Side-chain swaps in a nanobody against ferrous iron transport protein A

The surface this nanobody covered was built from a strand, the loop and strand that precede it, and the side of a nearby helix. It offered hydrophobic side chains, several histidines, a glutamate and exposed backbone. The target was ferrous iron transport protein A from a Candidatus Woesearchaeota archaeon. Structures and outcomes alike were computed, with the effect of each swap inferred from a predicted interface and never measured.

Target sequence: MLLSDTTSSEKVKLVEIKDRSLKIHLLKLGIQEGDVVTISHKVSHGPFILQHKSQEIALGSKNLSQIEVRHYSN

Starting nanobody: QVQLVESGGGLVQPGGSLRLSCVASGFTSDRYVLNWFRQAPGKEREFVAGVVSTDGYTYYADSVKGRFTVSRDDAKNTVYLQMNSLKPEDTGVYYCKRVELFQPGSLWGQGTQVTVSS

A model of the two together, with the target as the first chain:
Amino acid sequence: MLLSDTTSSEKVKLVEIKDRSLKIHLLKLGIQEGDVVTISHKVSHGPFILQHKSQEIALGSKNLSQIEVRHYSN
Amino acid sequence: QVQLVESGGGLVQPGGSLRLSCVASGFTSDRYVLNWFRQAPGKEREFVAGVVSTDGYTYYADSVKGRFTVSRDDAKNTVYLQMNSLKPEDTGVYYCKRVELFQPGSLWGQGTQVTVSS
């Protein structure tokens, strides 16, 4: 599913980062496909805040369609 | 050194209005998300409203839609929260939170008290 389909406070696994520039950018920040992240805040059609470990980064609504995720469950 | 400072809180009667300010200083980027949160006593901090700096897009929690408006004065590095038609359930400490867009970084302000009571 796309990141746009998630809800706030949801843990998700990053399946695919479709935009190459975005993928490389996140990799430089230590975030890659296969990682589990938390969506610390998201509203419909708005930006979202991605939490990875102790860091938070805001991404725009355009990036929501560029990231494929799945629900994370143990 | 980076700072966020909220102001404009106070005591107001139901149906009244307040305007909160969040003044940023020391930031070297103009690409951010600025969110307002509030926390009532004994409750978790909850999202209220926010804005994206790059396109000015604003967004709101369902509980405040139509009553609250976010605006900016970029020359003053200030984000405002205009709160109209205030209700007792709007009472709480209001915080601004800035999250850097497309790079790591977040910061909370210290909070400003809003009390809606007769």

Residues are numbered sequentially along each chain, without an antibody numbering scheme. At the start, the binder's CDR3 loop ran along the target's strand, forming backbone hydrogen bonds with Glu56 and Ala58, while CDR2 covered the target's loop around Pro47. Each candidate was made from the best design so far, called the baseline, and compared with it.

The first candidate had valine in place of the binder's Phe102, a CDR3 residue that lay against the target's His25 and Leu59 and hydrogen-bonded through its backbone to His25 and Ala58. With valine in place, the binder was predicted to underperform the baseline by a wide margin. It could not be placed reliably on the target. Valine is short and branches close to the backbone, so it may have fitted this spot poorly.

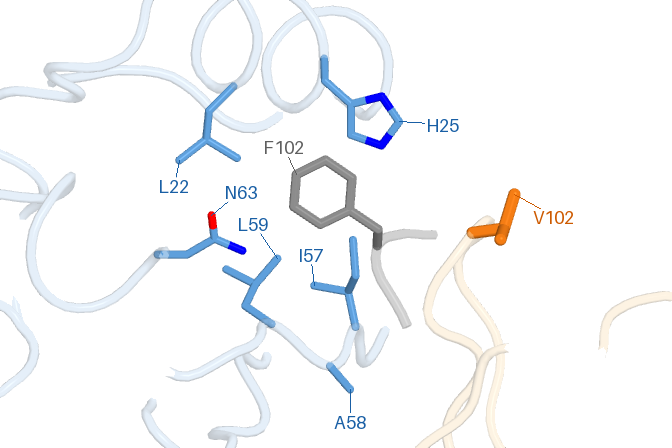
Valine in place of Phe102, laid onto the earlier design's pose near the target's His25 and Leu59, with the old side chain gray, the new one orange and target residues blue. Here and below, any dashes link polar atoms that lie close in one sampled model; the description keeps to bonds found in a majority of the models.

Next came histidine in place of Asn35 in CDR1 and asparagine in place of Gly105 in CDR3. Asn35 had grazed the target's His41 and Ile49, and Gly105 had shared a backbone hydrogen bond with its Glu56. Predicted binding by this variant trailed that of the baseline. No trustworthy pose emerged. Both swaps added bulk, and either could have caused crowding.

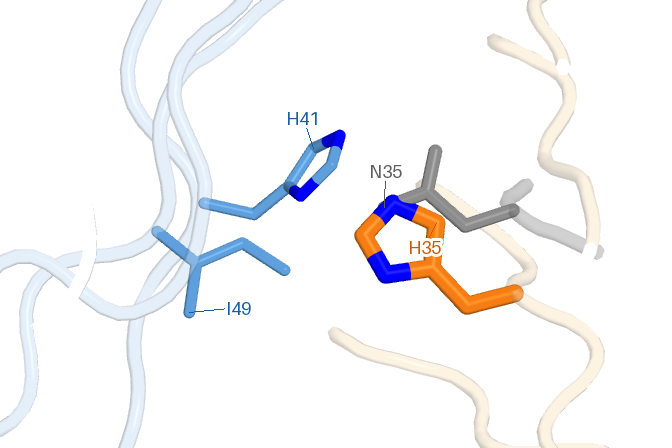
Histidine in place of Asn35, with the target's His41 and Ile49.

Another candidate carried phenylalanine in place of Pro104, which had rested on the target's Leu29 and Gln55. Predicted binding was enhanced, and this became the baseline. The ring kept both partners and also reached the target's Ile31, His52, Glu56 and Ile57. It probably filled a partly hydrophobic patch between helix and strand that proline had only begun to cover.

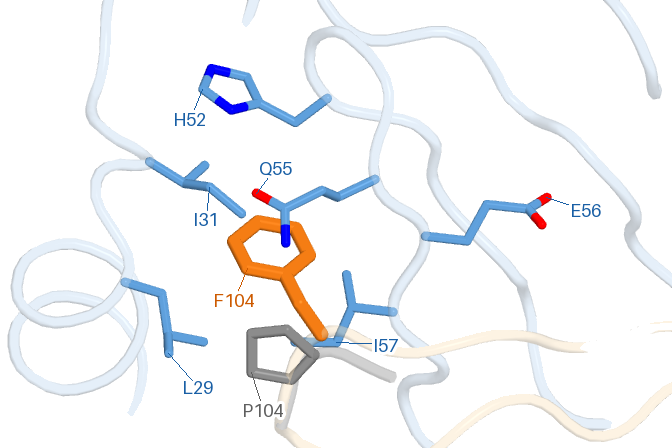
Phenylalanine in place of Pro104, with the target's Leu29, Ile31, His52 and Ile57.

Serine in place of Val52 was then paired with aspartate in place of Glu100. Val52, in CDR2, had sat on the target's Pro47, while Glu100 had bonded backbone to backbone with its Ala58. As I read the prediction, the pair was a large loss for binding. Asp100 kept the bond and the binder's Tyr59 picked up the target's Gly46, but Ser52 hardly met Pro47. Lost hydrophobic cover was a plausible cause, though the aspartate could have contributed.

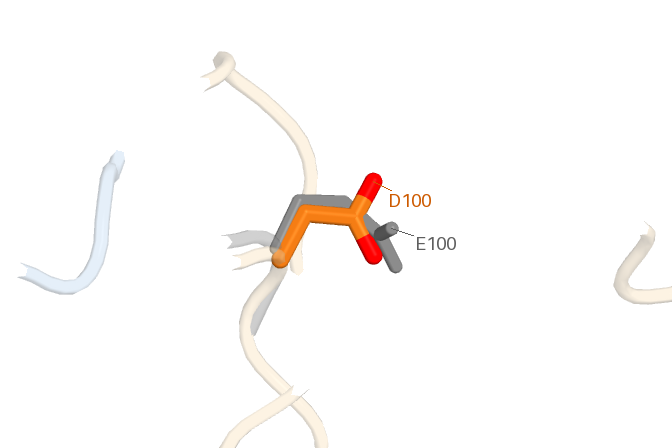
Aspartate in place of Glu100, with no target residue close enough to be drawn.

The following candidate put asparagine in place of Phe104 and serine in place of Gly105, altering the ring on the target's Leu29 patch and the residue bonded to its Glu56. With these swaps, the binder was expected to hold the target much less firmly. Its position became uncertain. A small amide seemed a poor substitute for the ring, and serine may also have disturbed a backbone shape that suited glycine.

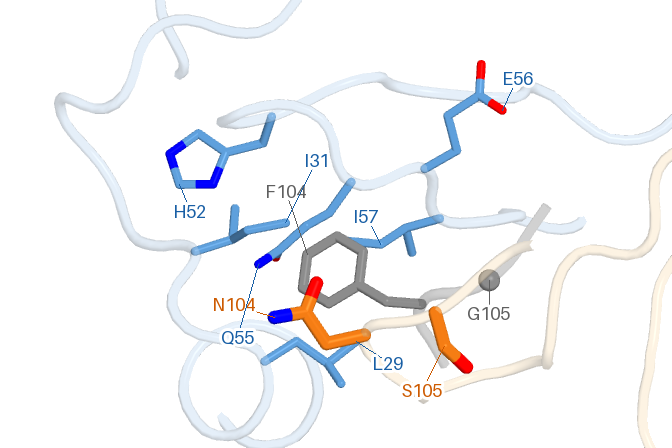
Asparagine and serine in place of Phe104 and Gly105, near the target's Leu29, Glu56 and Ile57.

Threonine was tried in place of Phe102, which in this baseline touched the target's His25, Leu59 and Asn63. The swap seemed to hurt predicted binding. Thr102 kept the backbone bond to His25 but lost the packing and the bond to Ala58. Elsewhere, the binder's Leu101 left the target's Leu59 and its Phe47 left His41, while its Tyr59 gained His45 and Gly46. Threonine shares valine's short, branched shape, suggesting that this shape suited the position badly.

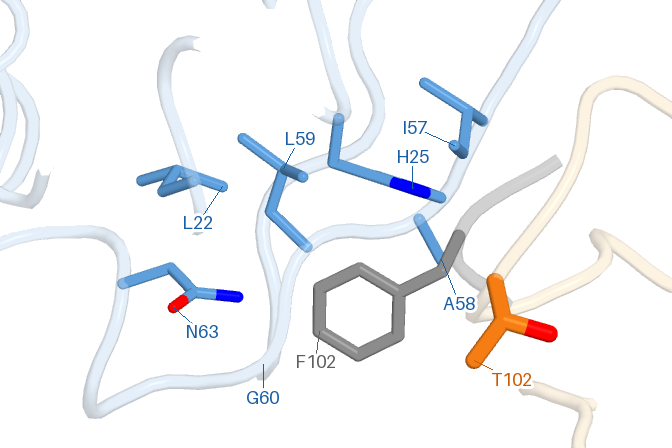
Threonine in place of Phe102, with the target's His25, Ala58, Leu59 and Asn63.

Then came asparagine in place of the binder's Asp55, a CDR2 residue with no lasting target contact. With asparagine in place, the binder was predicted to roughly match the baseline, which was retained. Asn55 also stayed clear of the target, so the charge here probably mattered little.

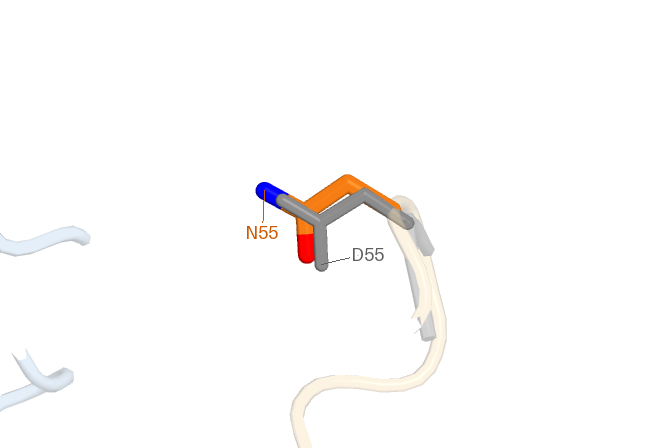
Asparagine in place of Asp55, with no target residue close enough to be drawn.

Phenylalanine in place of Tyr59 was combined with histidine in place of Phe104. The tyrosine had covered the target's Val43 and Pro47, and Phe104 had spanned the patch from Leu29 to Ile57. Computed binding by this variant fell far behind that of the baseline. Phe59 kept the tyrosine's partners. His104 hydrogen-bonded to the backbone of Leu29, but packed only against Leu29 and Gln55. The smaller, more polar ring was the likelier culprit, although neither swap was tested alone.

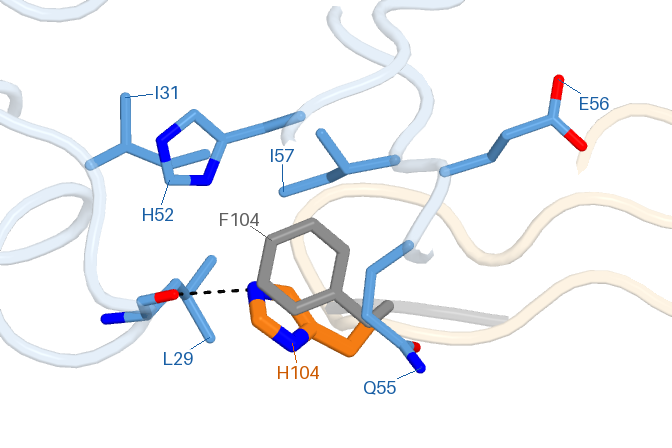
Histidine in place of Phe104, with the target's Leu29, Ile31, Gln55 and Ile57.

A single swap put isoleucine in place of Tyr59, the CDR2 residue over the target's Val43 and Pro47. Predicted binding was diminished. Ile59 still touched both and added Gly46, so the contacts did not explain the result. A flat ring may simply have lain better against this loop.

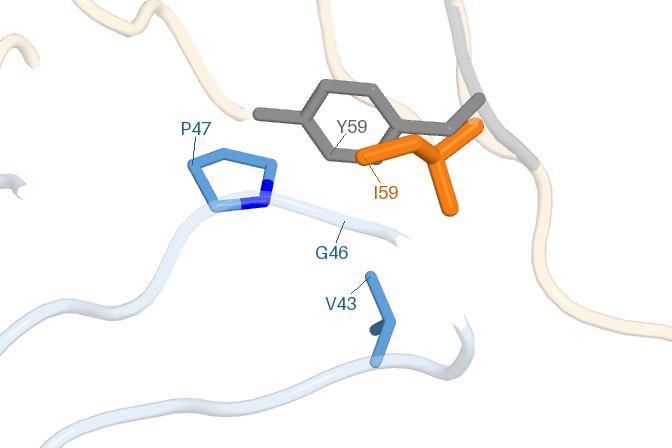
Isoleucine in place of Tyr59, with the target's Val43, Gly46 and Pro47.

Another candidate had serine in place of Asn35, threonine in place of Tyr57 and leucine in place of Val99. Asn35 had brushed the target's His41 and Ile49, Tyr57 had leaned on His45 and bonded to its backbone, and Val99 had nestled against Ile49, Glu56, Ile57 and Ala58. I read the prediction as a heavy loss for binding. No dependable pose was found. Threonine may have fallen short of His45, or leucine may have crowded the strand, but the effects could not be separated.

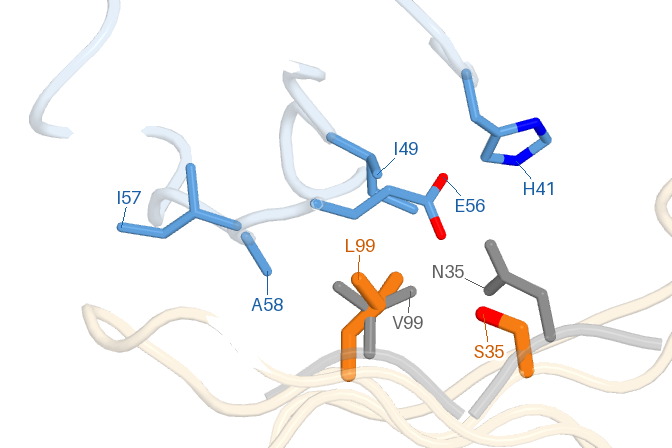
Leucine in place of Val99 and serine in place of Asn35, with the target's His41, Ile49 and Glu56 to Ala58.

Phenylalanine in place of Leu101 came with leucine in place of Phe102. Leu101 had touched the target's Ala58 and Leu59, and Phe102 its His25, Leu59 and Asn63. With this exchange, the binder was predicted to hold the target less firmly. Phe101 kept its partners and added Gly60, while Leu102 retained both backbone bonds but packed only on His25. Either the added bulk at 101 or the reduced packing at 102 could have been responsible.

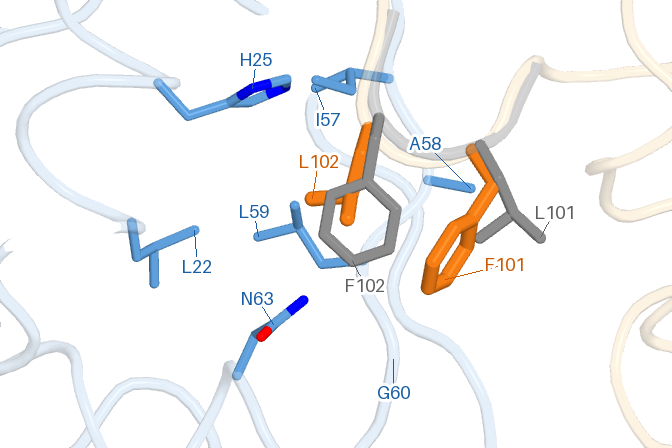
Phenylalanine in place of Leu101 and leucine in place of Phe102, with the target's His25, Ala58, Leu59 and Gly60.

The next candidate had tyrosine in place of Leu101, threonine in place of Phe104 and arginine in place of Ser106. The old residues had met, respectively, the target's Ala58 and Leu59, its Leu29 patch, and its Glu56, to which the serine was hydrogen-bonded. The combination seemed to hurt predicted binding badly. The model gave no firm placement. Losing the ring at 104 again was a likely contributor, and a positive charge offered to Glu56 did not make up for the other changes.

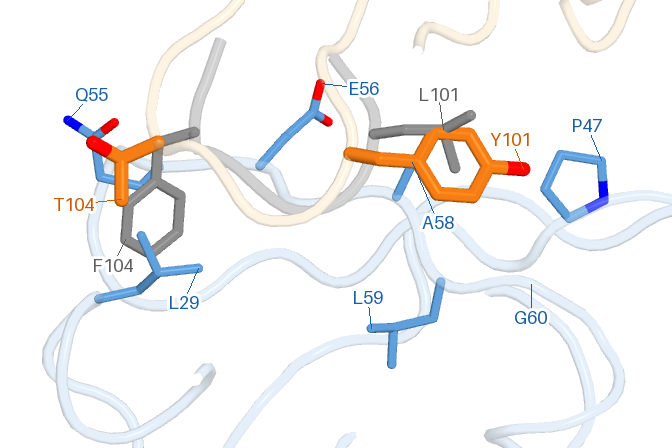
Threonine in place of Phe104 and tyrosine in place of Leu101, with the target's Leu29, Gln55, Ala58 and Leu59.

Lysine in place of Leu101, valine in place of Gln103 and lysine in place of Ser106 followed. Leu101 had lain on the target's Ala58 and Leu59, Gln103 had skimmed Leu29, Glu56 and Ile57, and Ser106 had bonded to Glu56. With these in place, the binder was predicted to underperform the baseline severely. Its pose was unresolved. A charge on hydrophobic surface, or a long chain where serine had fitted, could each have been costly.

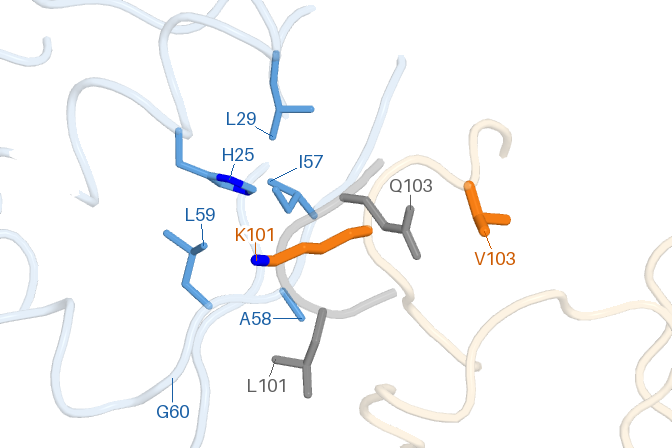
Lysine in place of Leu101 and valine in place of Gln103, laid onto the earlier design's pose near the target's Leu29, Ala58 and Leu59.

Leucine in place of Phe102 then returned, with alanine in place of Gln103. The phenylalanine had packed against the target's His25, Leu59 and Asn63, whereas the glutamine had made only glancing contacts. Predicted binding by this variant surpassed that of the baseline, and both swaps were carried forward. Leu102 kept its backbone bonds and its packing on His25, Ala103 touched the target only lightly, and the binder's Leu101 lost Leu59. The contacts did not account for the gain, but the result cast suspicion on Phe101 in the earlier pairing.

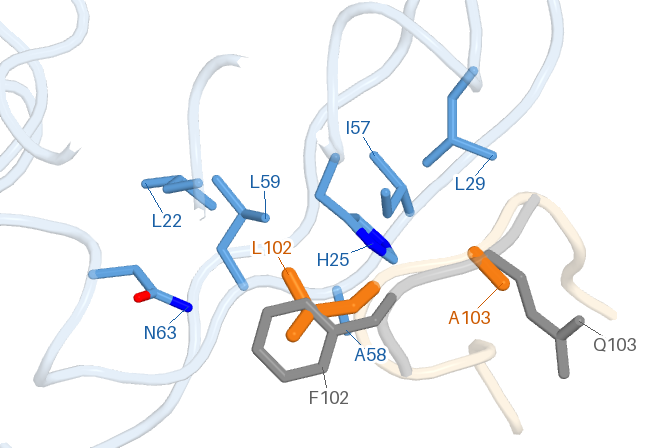
Leucine in place of Phe102 and alanine in place of Gln103, with the target's His25, Leu29, Ile57 and Leu59.

A further candidate had isoleucine in place of both Val52 and Leu101, and glycine in place of Ser106. These had contacted the target's Pro47, Ala58 and Glu56, respectively. Predicted binding was sharply diminished. No credible pose remained. Glycine removed the serine's hydroxyl, and the isoleucines changed the shape of the packing, so any of them might have been to blame.

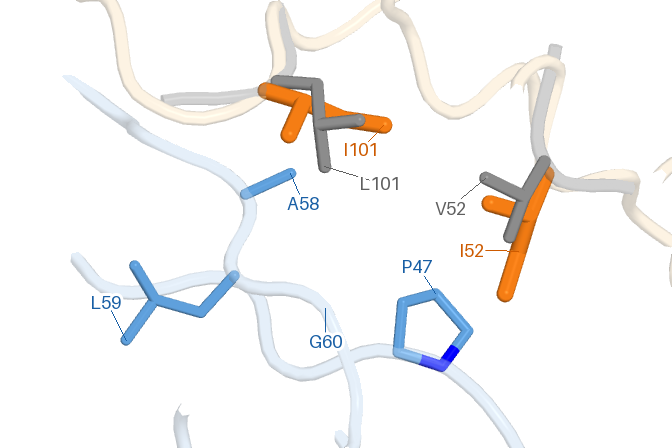
Isoleucine in place of Leu101 and Val52, with the target's Pro47, Ala58 and Leu59.

Isoleucine in place of Leu34 came with arginine in place of Glu100 and glutamine in place of Ala103. Leu34, in CDR1, had no steady target contact, Glu100 had its backbone bond to the target's Ala58, and Ala103 had grazed Leu29 and the strand. To my eye, the prediction was a gain for binding, and this became the baseline. Ile34 stayed off the target, Arg100 kept the bond and the restored Gln103 made only light contact. The binder's Phe47 gained the target's Ser44 and its Tyr59 gained His45, while its Val33 and Tyr57 stopped packing on Ala58 and His45, respectively. The binder may have settled slightly differently, but no single swap could be credited.

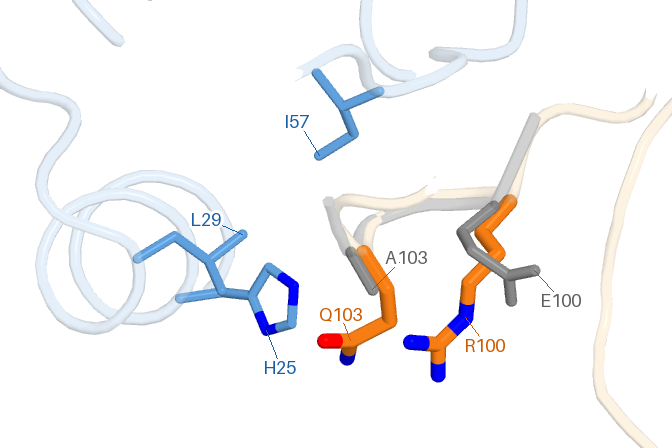
Glutamine in place of Ala103 and arginine in place of Glu100, with the target's His25, Leu29 and Ile57.

Phenylalanine was then put back in place of Leu102, which now packed against the target's His25 and Leu59 and made backbone bonds to His25 and Ala58. With phenylalanine, the binder was expected to hold the target far less firmly. The local contacts were unchanged and offered no explanation. Farther away, the binder's Val33 regained Ala58, while its Phe47 lost Ser44 and its Tyr59 lost His45, hinting that the ring had shifted the whole binder. This isolated swap showed a predicted preference for leucine, at least in this background.

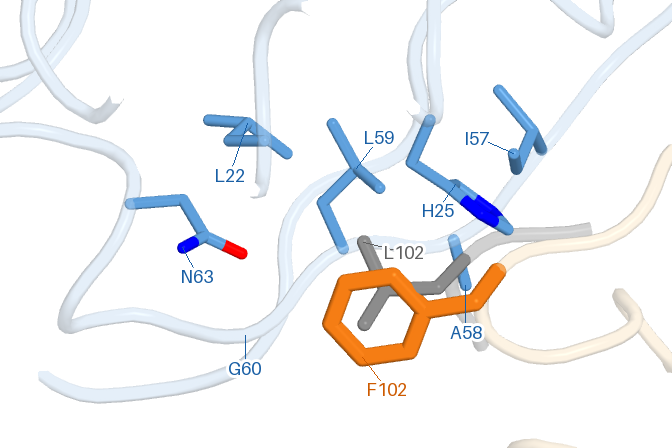
Phenylalanine in place of Leu102, with the target's His25, Ala58 and Leu59.

The best design overall therefore had isoleucine in place of Leu34, arginine in place of Glu100, leucine in place of Phe102 and phenylalanine in place of Pro104. It was predicted to bind far better than the starting nanobody, with a confidently modelled interface.

Final nanobody: QVQLVESGGGLVQPGGSLRLSCVASGFTSDRYVINWFRQAPGKEREFVAGVVSTDGYTYYADSVKGRFTVSRDDAKNTVYLQMNSLKPEDTGVYYCKRVRLLQFGSLWGQGTQVTVSS

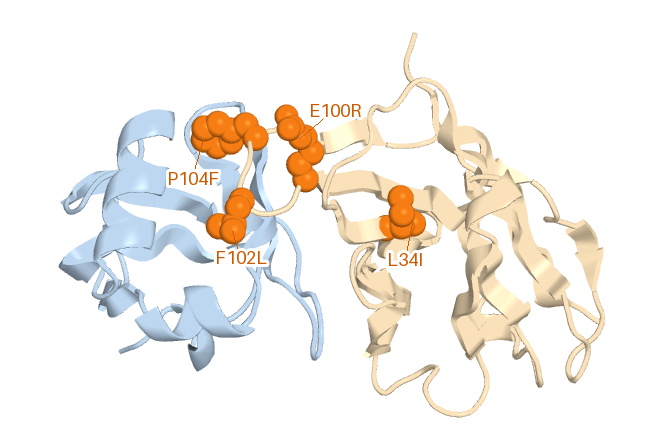
The whole final complex, with the target pale blue, the binder pale orange and side chains that differ from the start as orange spheres.

For this target, the predictions favored a CDR3 that paired its backbone with the target's Glu56 and Ala58 through binder positions 100, 102 and 105. They favored a large hydrophobic ring at 104, over the target's Leu29, Ile31 and Ile57, and leucine at 102, against its His25 and Leu59. On the target's loop around Pro47, they preferred the binder's Tyr59 to isoleucine. The best design also kept Val52, Val99 and Leu101 for hydrophobic packing, Tyr57 for its bond to the target's His45, and Lys97 and Ser106 as polar partners for the target's Glu56. Lys97 was never varied, and the others, like Gly105, were changed only alongside other swaps, so their individual importance remained uncertain. The predictions argued against short, branched side chains at 102, and against combinations that made 104 smaller and polar, enlarged Gly105, or replaced Leu101 or Ser106.